User: The target is a YlxR family protein from a Chloroflexota bacterium.

Target sequence: MQLAEPERTCVGCRQVKPKRELVRVVATETGAEADLSGRRPGRGAYLCRQDVCWREAARRRSLDRALHLKLDSNDWSRLRAGILTELSSQAR

Starting nanobody, numbered sequentially: QLQLVESGGGLVQAGGSLRLSCTASGSTWIMGWFRQGPGKEREFVAVIVVPGGTTYYVDSVKGRFTISRDNAKNTLYLQMNSLKSEDTAVYYCAALTVSDFLRVYWGKGTRVTVSS

Co-folded model of the target and the binder:
């Protein structure tokens, strides 16, 4: 018996996709951060693993609305850079 | 499977310059440079987000290093100026792809030695 994979809506393109195809971004005390485990507490939103969706979410401020935050260009750059940095600090 | 090939490392005198290159075999979303000095853990150096070209650097290289990318050649660069002995390390190219961004792909590294 196969279990259905949970689905979420990308705030960039607004399409429904399996959760595994998306990046969860969570609101923290210091701003927005990627939640690679999917288990961090806090208000979350989802974005496709496609940069066009990240650009659209920034342009339309849809991530800001979903997280109840105000994100400037430095916040977006830090968010993107943080994904690579977080993954690179892992042993794999 | 994405492959990354670095080049441009070598021996250089303090104060000198080098440019590192990393050619990717396929499309990437986020690319960056990391380095591992003698007896040290691997550390972040610089990252560039594609497209848009937004960059971020570790504080110790700000103003001296410039990351850039030629999208047509699928090649990442690190221009390193005003090199110091503390910059001696193996430099690694790292990347995320659009289709499998949770996996970091690594090059084999290129050695940079800065002599005083």
């Amino acid at each position: 018996m196969q279990l259905a994979e949970p689905e979420r809506t990308c705030v960039g393109c607004r399409q429904v996709k399996p959760k595994r195809e998306l990046v969860r971004v969570v609101a923290t005390e210091t701003g927005a951060e990627a939640d690679l485990s999917g288990r961090r507490p806090g208000r979350g939103a989802y974005l496709c693993r496609q940069d066009v969706c990240w650009r659209e979410a920034a342009r339309r401020r849809s991530l800001d609305r979903a997280l109840h935050l105000k994100l400037d260009s430095n916040d977006w750059s830090r968010l993107r850079a943080g994904i690579l940095t977080e993954l690179s600090s892992q042993a794999r | 499977q994405l492959q990354l090939v670095e080049s441009g490392g070598g021996l250089v005198q303090a104060g000198g310059s080098l440019r590192l290159s990393c050619t990717a075999s396929g499309s990437t979303w986020i690319m960056g440079w990391f380095r591992q000095g003698p007896g040290k853990e691997r550390e972040f150096v610089a990252v560039i987000v594609v497209p848009g070209g937004t960059t971020y650097y570790v504080d110790s290289v700000k103003g001296r290093f410039t990351i850039s990318r030629d999208n047509a050649k699928n090649t990442l660069y690190l221009q390193m100026n005003s090199l110091k002995s503390e910059d001696t390390a193996v430099y690694y190219c790292a990347a995320l792809t659009v289709s499998d961004f949770l996996r970091v792909y690594w090059g084999k590294g290129t050695r940079v030695t800065v002599s005083s």

Every structure and effect on binding discussed here comes from computation, not from experiment.

The first mutant is V47Q, at the start of the binder's CDR2. The starting design has no reliable pose, so V47's contacts are unknown. Will the target be bound less tightly after V47Q?

Advisor: No, about equally tightly, by prediction. Q47 hydrogen-bonds to the backbone of target R80 and rests against A81, both in a helix, but these contacts bring no clear advantage. The starting sequence remains the best design so far.

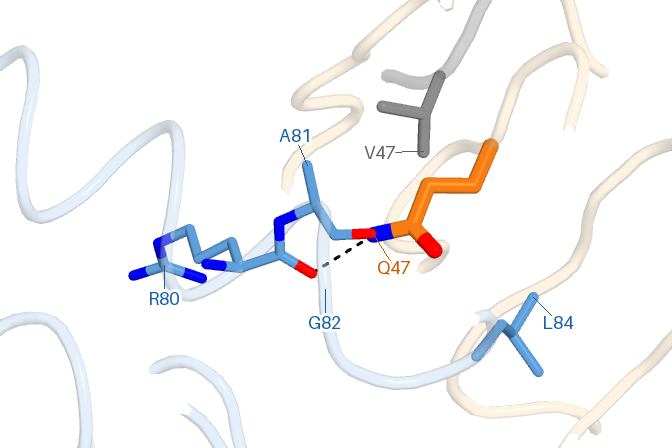
V47Q near target R80, A81 and L84, with the old side chain gray, the new one orange and target residues blue. Dashes in these pictures mark polar contacts in a single prediction; a bond that most other predictions lack is treated as absent in the text.

User: V104, late in the binder's CDR3, likewise has no assignable contacts. Weaker or stronger: the binder with V104W?

Advisor: Weaker, in the prediction. This mutant cannot be placed reliably on the target either, so no contacts explain the cost of the larger side chain. V104 stays.

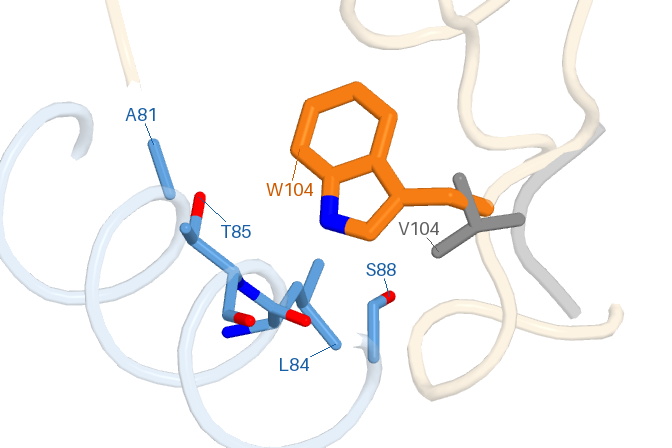
V104W near target A81, L84, T85 and S88, with the old binder laid onto the new pose.

User: Binder A94 lies at the base of CDR3, its partners also unknown. In what direction, if any, would A94W move binding to the target?

Advisor: Downward, as computed. The pose is still uncertain. A bulky indole may fit poorly where there was only a methyl group, but there are no contacts to confirm that. A94 is retained.

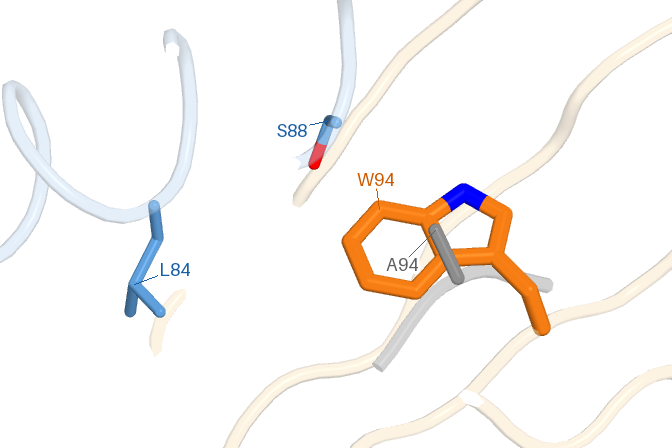
A94W with target L84 and S88.

User: F101 is in the middle of the binder's CDR3, again without dependable contacts. State whether F101V is favourable or unfavourable for binding.

Advisor: Favourable, by a large predicted margin. The binder now takes a defined pose, with V101 forming a backbone-to-backbone hydrogen bond to target R49 and packing against R49 and W54. The smaller, beta-branched side chain probably lets the two main chains approach closely enough to pair. This mutant becomes the best design so far.

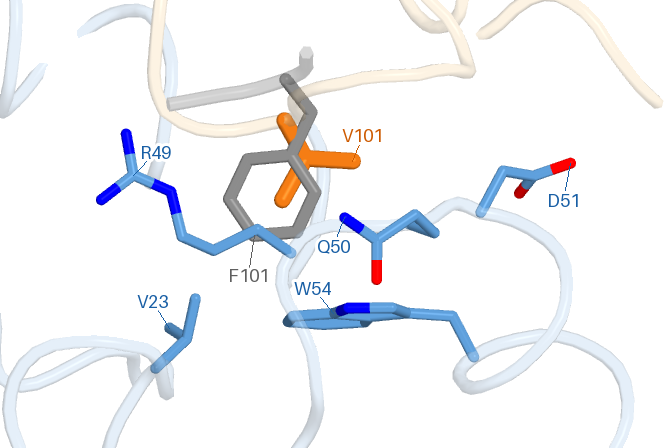
F101V among target V23, R49, Q50, D51 and W54, with the old binder superposed on the new pose.

User: In that design, P51 of CDR2 makes no lasting contact with the target. How would you describe the impact of P51N on binding?

Advisor: Negligible, most likely, going by the prediction. N51 only grazes target R55, so this position seems too peripheral for an amide to find a useful partner. The proline stays.

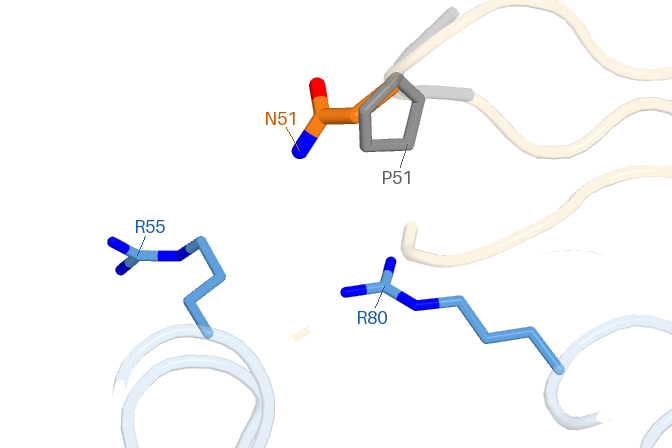
P51N with target R55 and R80.

User: Binder V98, in CDR3, lies against target D51, and their backbones share a hydrogen bond. Rate V98P as a modification to binding.

Advisor: Beneficial, the prediction says. P98 keeps both interactions with D51, so new contacts do not account for the gain. Proline restricts its own backbone and may hold the loop in a shape suited to the target. V98P joins F101V in the best design so far.

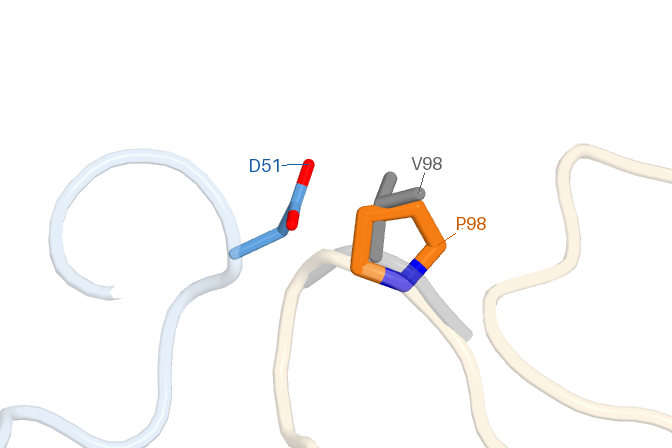
V98P beside target D51.

User: Nearby, binder D100 forms a salt bridge with target R49. Will the target be bound less tightly after D100Y?

Advisor: Yes, far less tightly, as modelled. Y100 lies against target E21 and the salt bridge is gone. Binder W29 also loses its hydrogen bond to D51 and its packing with R80 and I83. New contacts from binder W29 to target R49 and binder V47 to target A81 do not compensate. The charge pair appears to help position the wider interface, and D100 is kept.

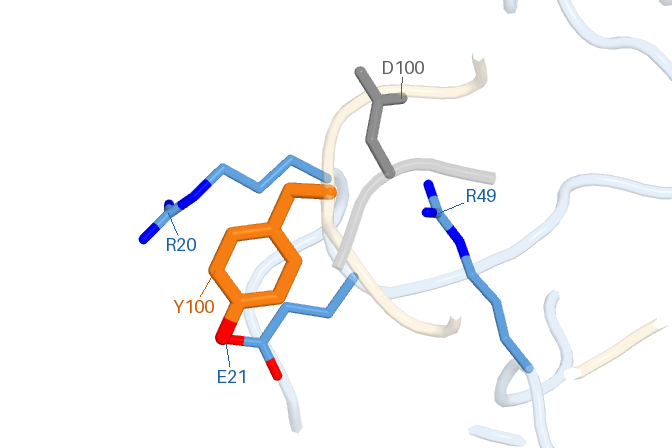
D100Y near target R20, E21 and R49, with the old binder laid onto the new pose.

User: I30, in the binder's CDR1, touches target R80 and L84. Weaker or stronger: the binder with I30V?

Advisor: Stronger, by prediction. V30 still touches both residues, and binder V47 now meets target A81. Trimming one carbon while staying hydrophobic may let this face settle closer to the helix. The best design so far now carries I30V/V98P/F101V.

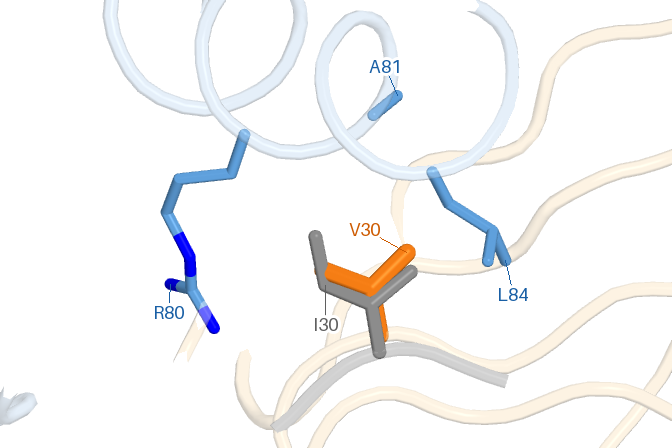
I30V with target R80, A81 and L84.

User: Its neighbour W29 hydrogen-bonds to target D51, packs against D51, W54, R80 and I83, and bonds through its backbone to R80. Which way, if any, would W29F move binding?

Advisor: Downward, in the model. F29 still rests on D51, W54 and R80, but loses I83 and both hydrogen bonds. Binder V30 and P98 stop packing against target R80 and D51, respectively, and binder V50 loses its backbone bond to R80. Phenylalanine lacks the indole's NH and its reach, and both probably matter. W29 stays.

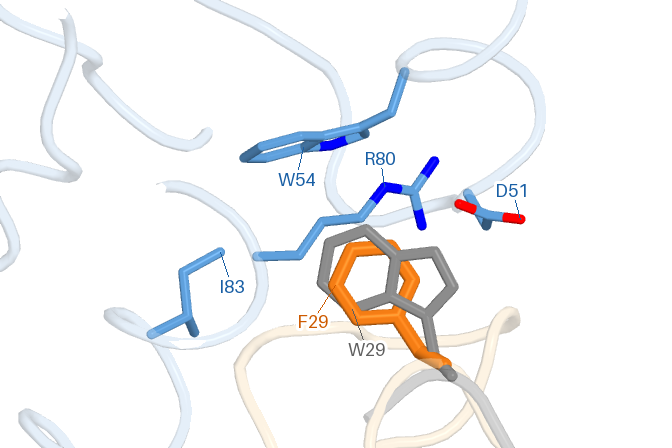
W29F among target D51, W54, R80 and I83.

User: Binder T54, in CDR2, touches target S77 and hydrogen-bonds to it. State whether T54V is favourable or unfavourable for binding.

Advisor: Neither; it looks neutral in the prediction. Valine has a similar shape and keeps the packing with S77, but has no hydroxyl for the bond. That bond may be worth little more than one to water. The substitution is not adopted.

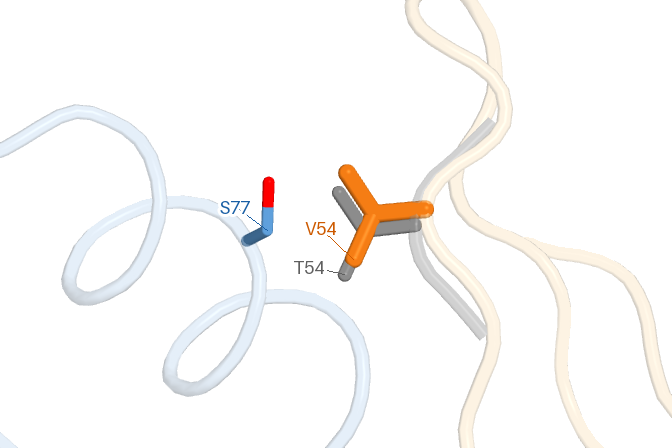
T54V beside target S77.

User: With I30V now in place, binder D100 still pairs with target R49. How would you describe the impact of D100Y in this background?

Advisor: Strongly negative, as computed. Y100 again meets target E21, and although its backbone bonds to R49, the salt bridge is lost. So are the backbone hydrogen bonds from binder W29 to target R80 and binder S99 to target Q50. A neutral ring seems a poor replacement for the carboxylate in either background, so D100 remains.

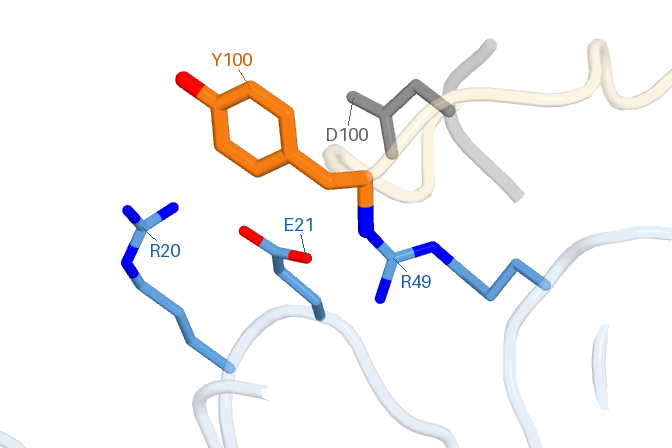
D100Y with target R20, E21 and R49, the old binder superposed on the new pose.

User: Back to binder T54, with its packing and hydrogen bond to target S77. Rate T54A as a modification to binding.

Advisor: Most likely neutral, according to the model. A54 scarcely reaches S77, and binder P98 no longer packs against target D51. Even the bulk of threonine appears dispensable here. The best design so far is unchanged.

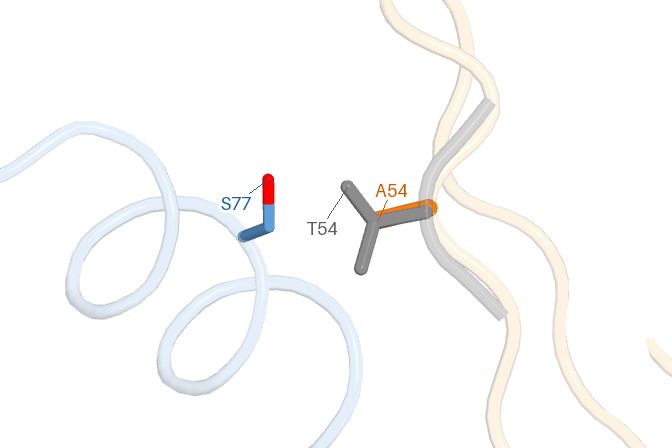
T54A beside target S77.

User: L102, in the binder's CDR3, sits against target V23, R49 and L87. Will the target be bound less tightly after L102M?

Advisor: No, it is expected to be bound about equally tightly. M102 keeps those partners and also reaches target L36. Either hydrophobic chain seems to suit this largely nonpolar patch, with methionine's flexibility perhaps offsetting its added contact. L102 is retained.

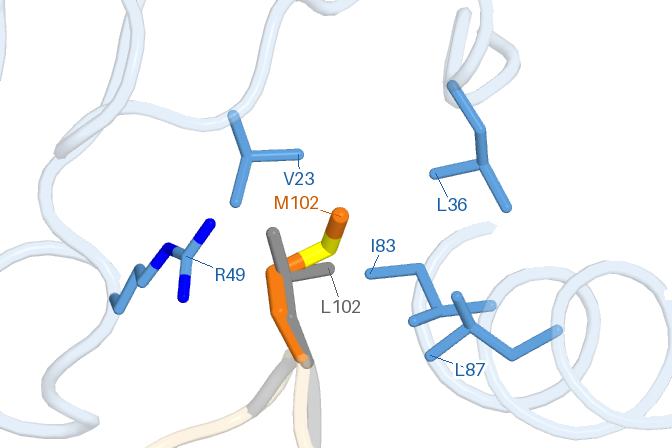
L102M among target V23, L36, R49, I83 and L87.

User: Binder S99 hydrogen-bonds through its backbone to target Q50. Weaker or stronger: the binder with S99Y?

Advisor: Neither, by prediction. Y99 makes the same bond, while binder V101 loses its packing with target W54. A contact made by the main chain plausibly explains why such different side chains are tolerated. S99 stays.

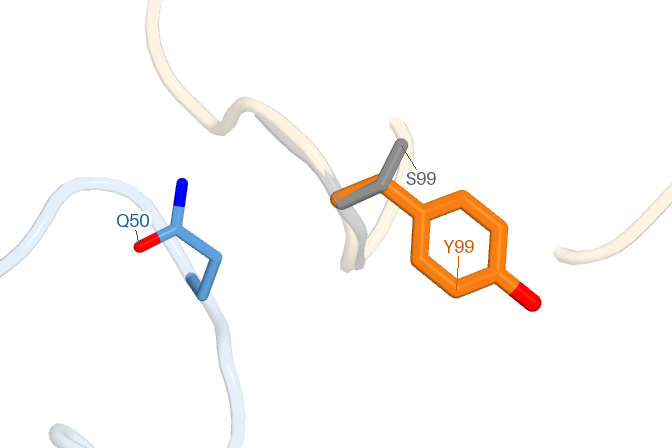
S99Y beside target Q50.

User: Binder T54 still offers target S77 both packing and a hydrogen bond. In what direction, if any, would T54S move binding?

Advisor: No direction; predicted binding stays about where it is. S54 keeps the hydrogen bond and gives up the packing, the reverse of valine. Neither interaction looks decisive, and threonine remains.

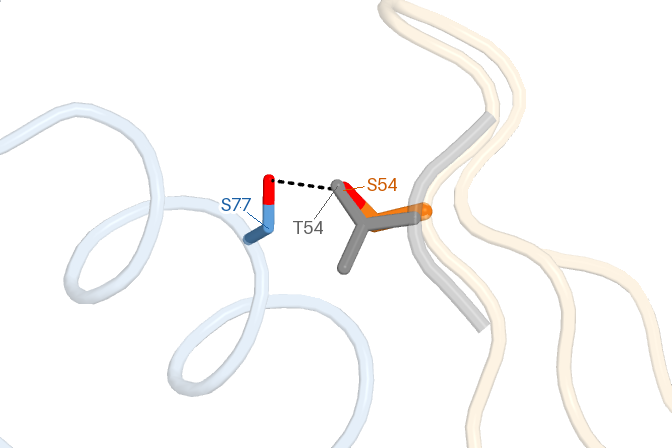
T54S beside target S77.

User: Binder V30 rests against target R80 and L84. State whether V30D is favourable or unfavourable for binding.

Advisor: Unfavourable, with a large predicted loss. D30 still touches R80 and forms a salt bridge with it, but leaves L84. Binder W29 loses its hydrogen bonds to target D51 and R80 and its packing with I83, although binder V101 gains contact with D51. Placing a carboxylate beside a hydrophobic patch probably costs more than the ion pair returns. V30 is kept.

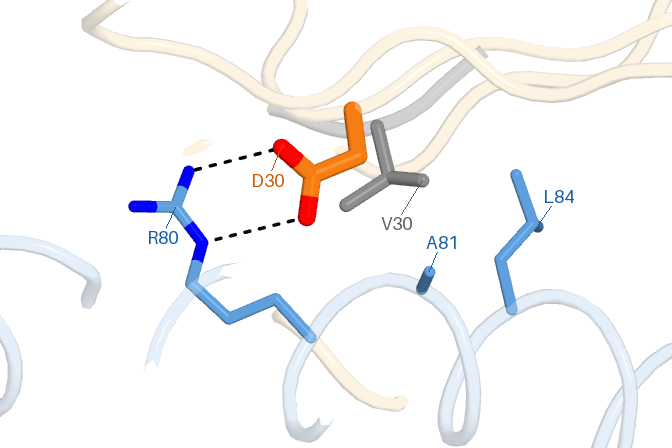
V30D with target R80, A81 and L84.

User: T54E puts a charge where the binder's threonine touches and bonds to target S77. How would you describe its impact on binding?

Advisor: Negligible, most likely, as modelled. E54 lies against S77 without the hydrogen bond. The position is probably exposed enough for the charge to stay in water, which also fits its tolerance of valine, alanine and serine. T54 stays.

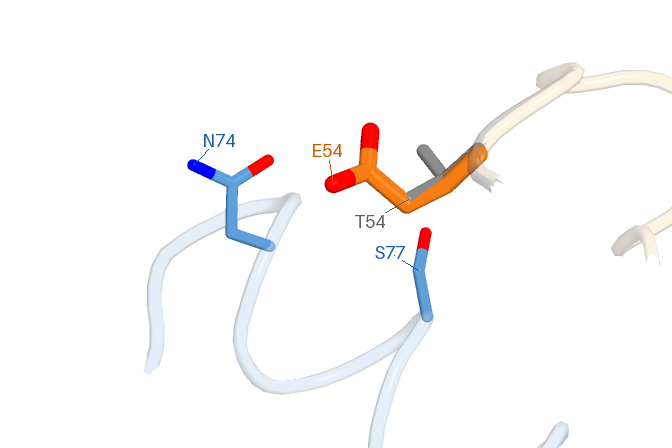
T54E with target N74 and S77.

User: Binder G32, on the strand after CDR1, only brushes target L84. Rate G32R as a modification to binding.

Advisor: Very harmful, the prediction indicates. R32 packs against target L84 and T85 and hydrogen-bonds to T85. However, binder F34 loses contact with L84, binder F44 with T85, and binder W29 loses its backbone bond to R80. The long side chain seems to wedge into space the helix needs in order to meet the framework's aromatic residues. G32 is retained.

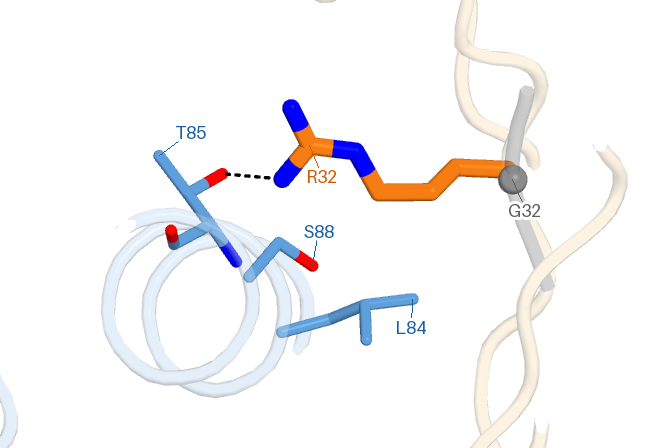
G32R with target L84, T85 and S88.

User: Binder V101 pairs with the backbone of target R49 and touches R49 and W54. Will the target be bound less tightly after V101Y?

Advisor: Yes, less tightly, as computed. Y101 keeps those contacts, adds packing with target V23, C48, Q50 and I83, and hydrogen-bonds to W54 and the backbone of C48. Yet binder W29 and V50 lose their backbone bonds to target R80, and binder P98 its packing with D51. As may be true of phenylalanine here, the ring seems to fit only at the expense of the surrounding interface. V101 stays.

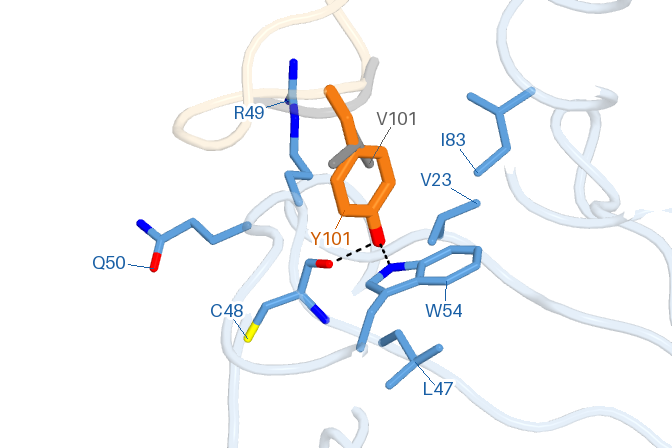
V101Y among target V23, C48, R49, Q50, W54 and I83.

User: Which design ranks best overall?

Advisor: The I30V/V98P/F101V mutant, which has a confidently modelled interface and is predicted to bind far better than the start.

Its sequence: QLQLVESGGGLVQAGGSLRLSCTASGSTWVMGWFRQGPGKEREFVAVIVVPGGTTYYVDSVKGRFTISRDNAKNTLYLQMNSLKSEDTAVYYCAALTPSDVLRVYWGKGTRVTVSS

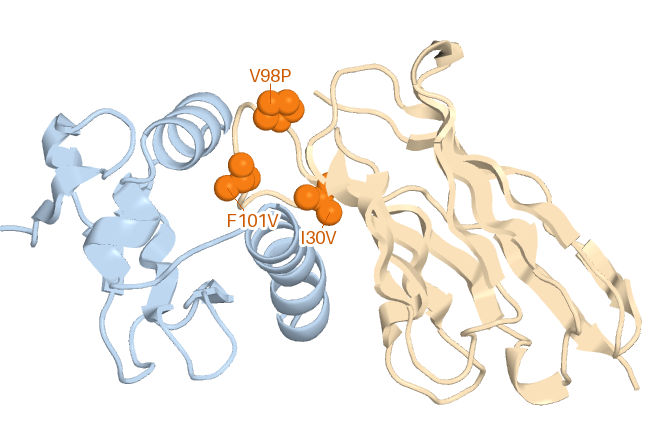
The whole final complex, with the target pale blue, the binder pale orange and the side chains of I30V/V98P/F101V as orange spheres.

User: What does this target want from a binder?

Advisor: The predictions favour a CDR3 whose backbone hydrogen-bonds along target R49, Q50 and D51. That goes with proline at binder position 98, a compact valine at 101 and aspartate at 100 to pair with R49. Leucine or methionine at 102 covers target V23 and L87.

They also favour a close, mostly hydrophobic fit to the helix bearing target R80 and L84. Binder position 29 does better with tryptophan, which spans target D51, W54, R80 and I83, position 30 with a small nonpolar valine, and position 32 with glycine to leave room. Binder F34, F44, V47, V49, Y56, L96, V104 and W106 line the same helix, though their individual contributions are not established. Binder positions 51, 54 and 99 tolerate the substitutions tried.

The predictions argue against aromatic rings at binder position 101, tyrosine in place of the acid at 100, phenylalanine at 29, aspartate at 30 and arginine at 32. Added local contacts do not appear to pay when they disturb the hold of binder W29 and its neighbours on the target.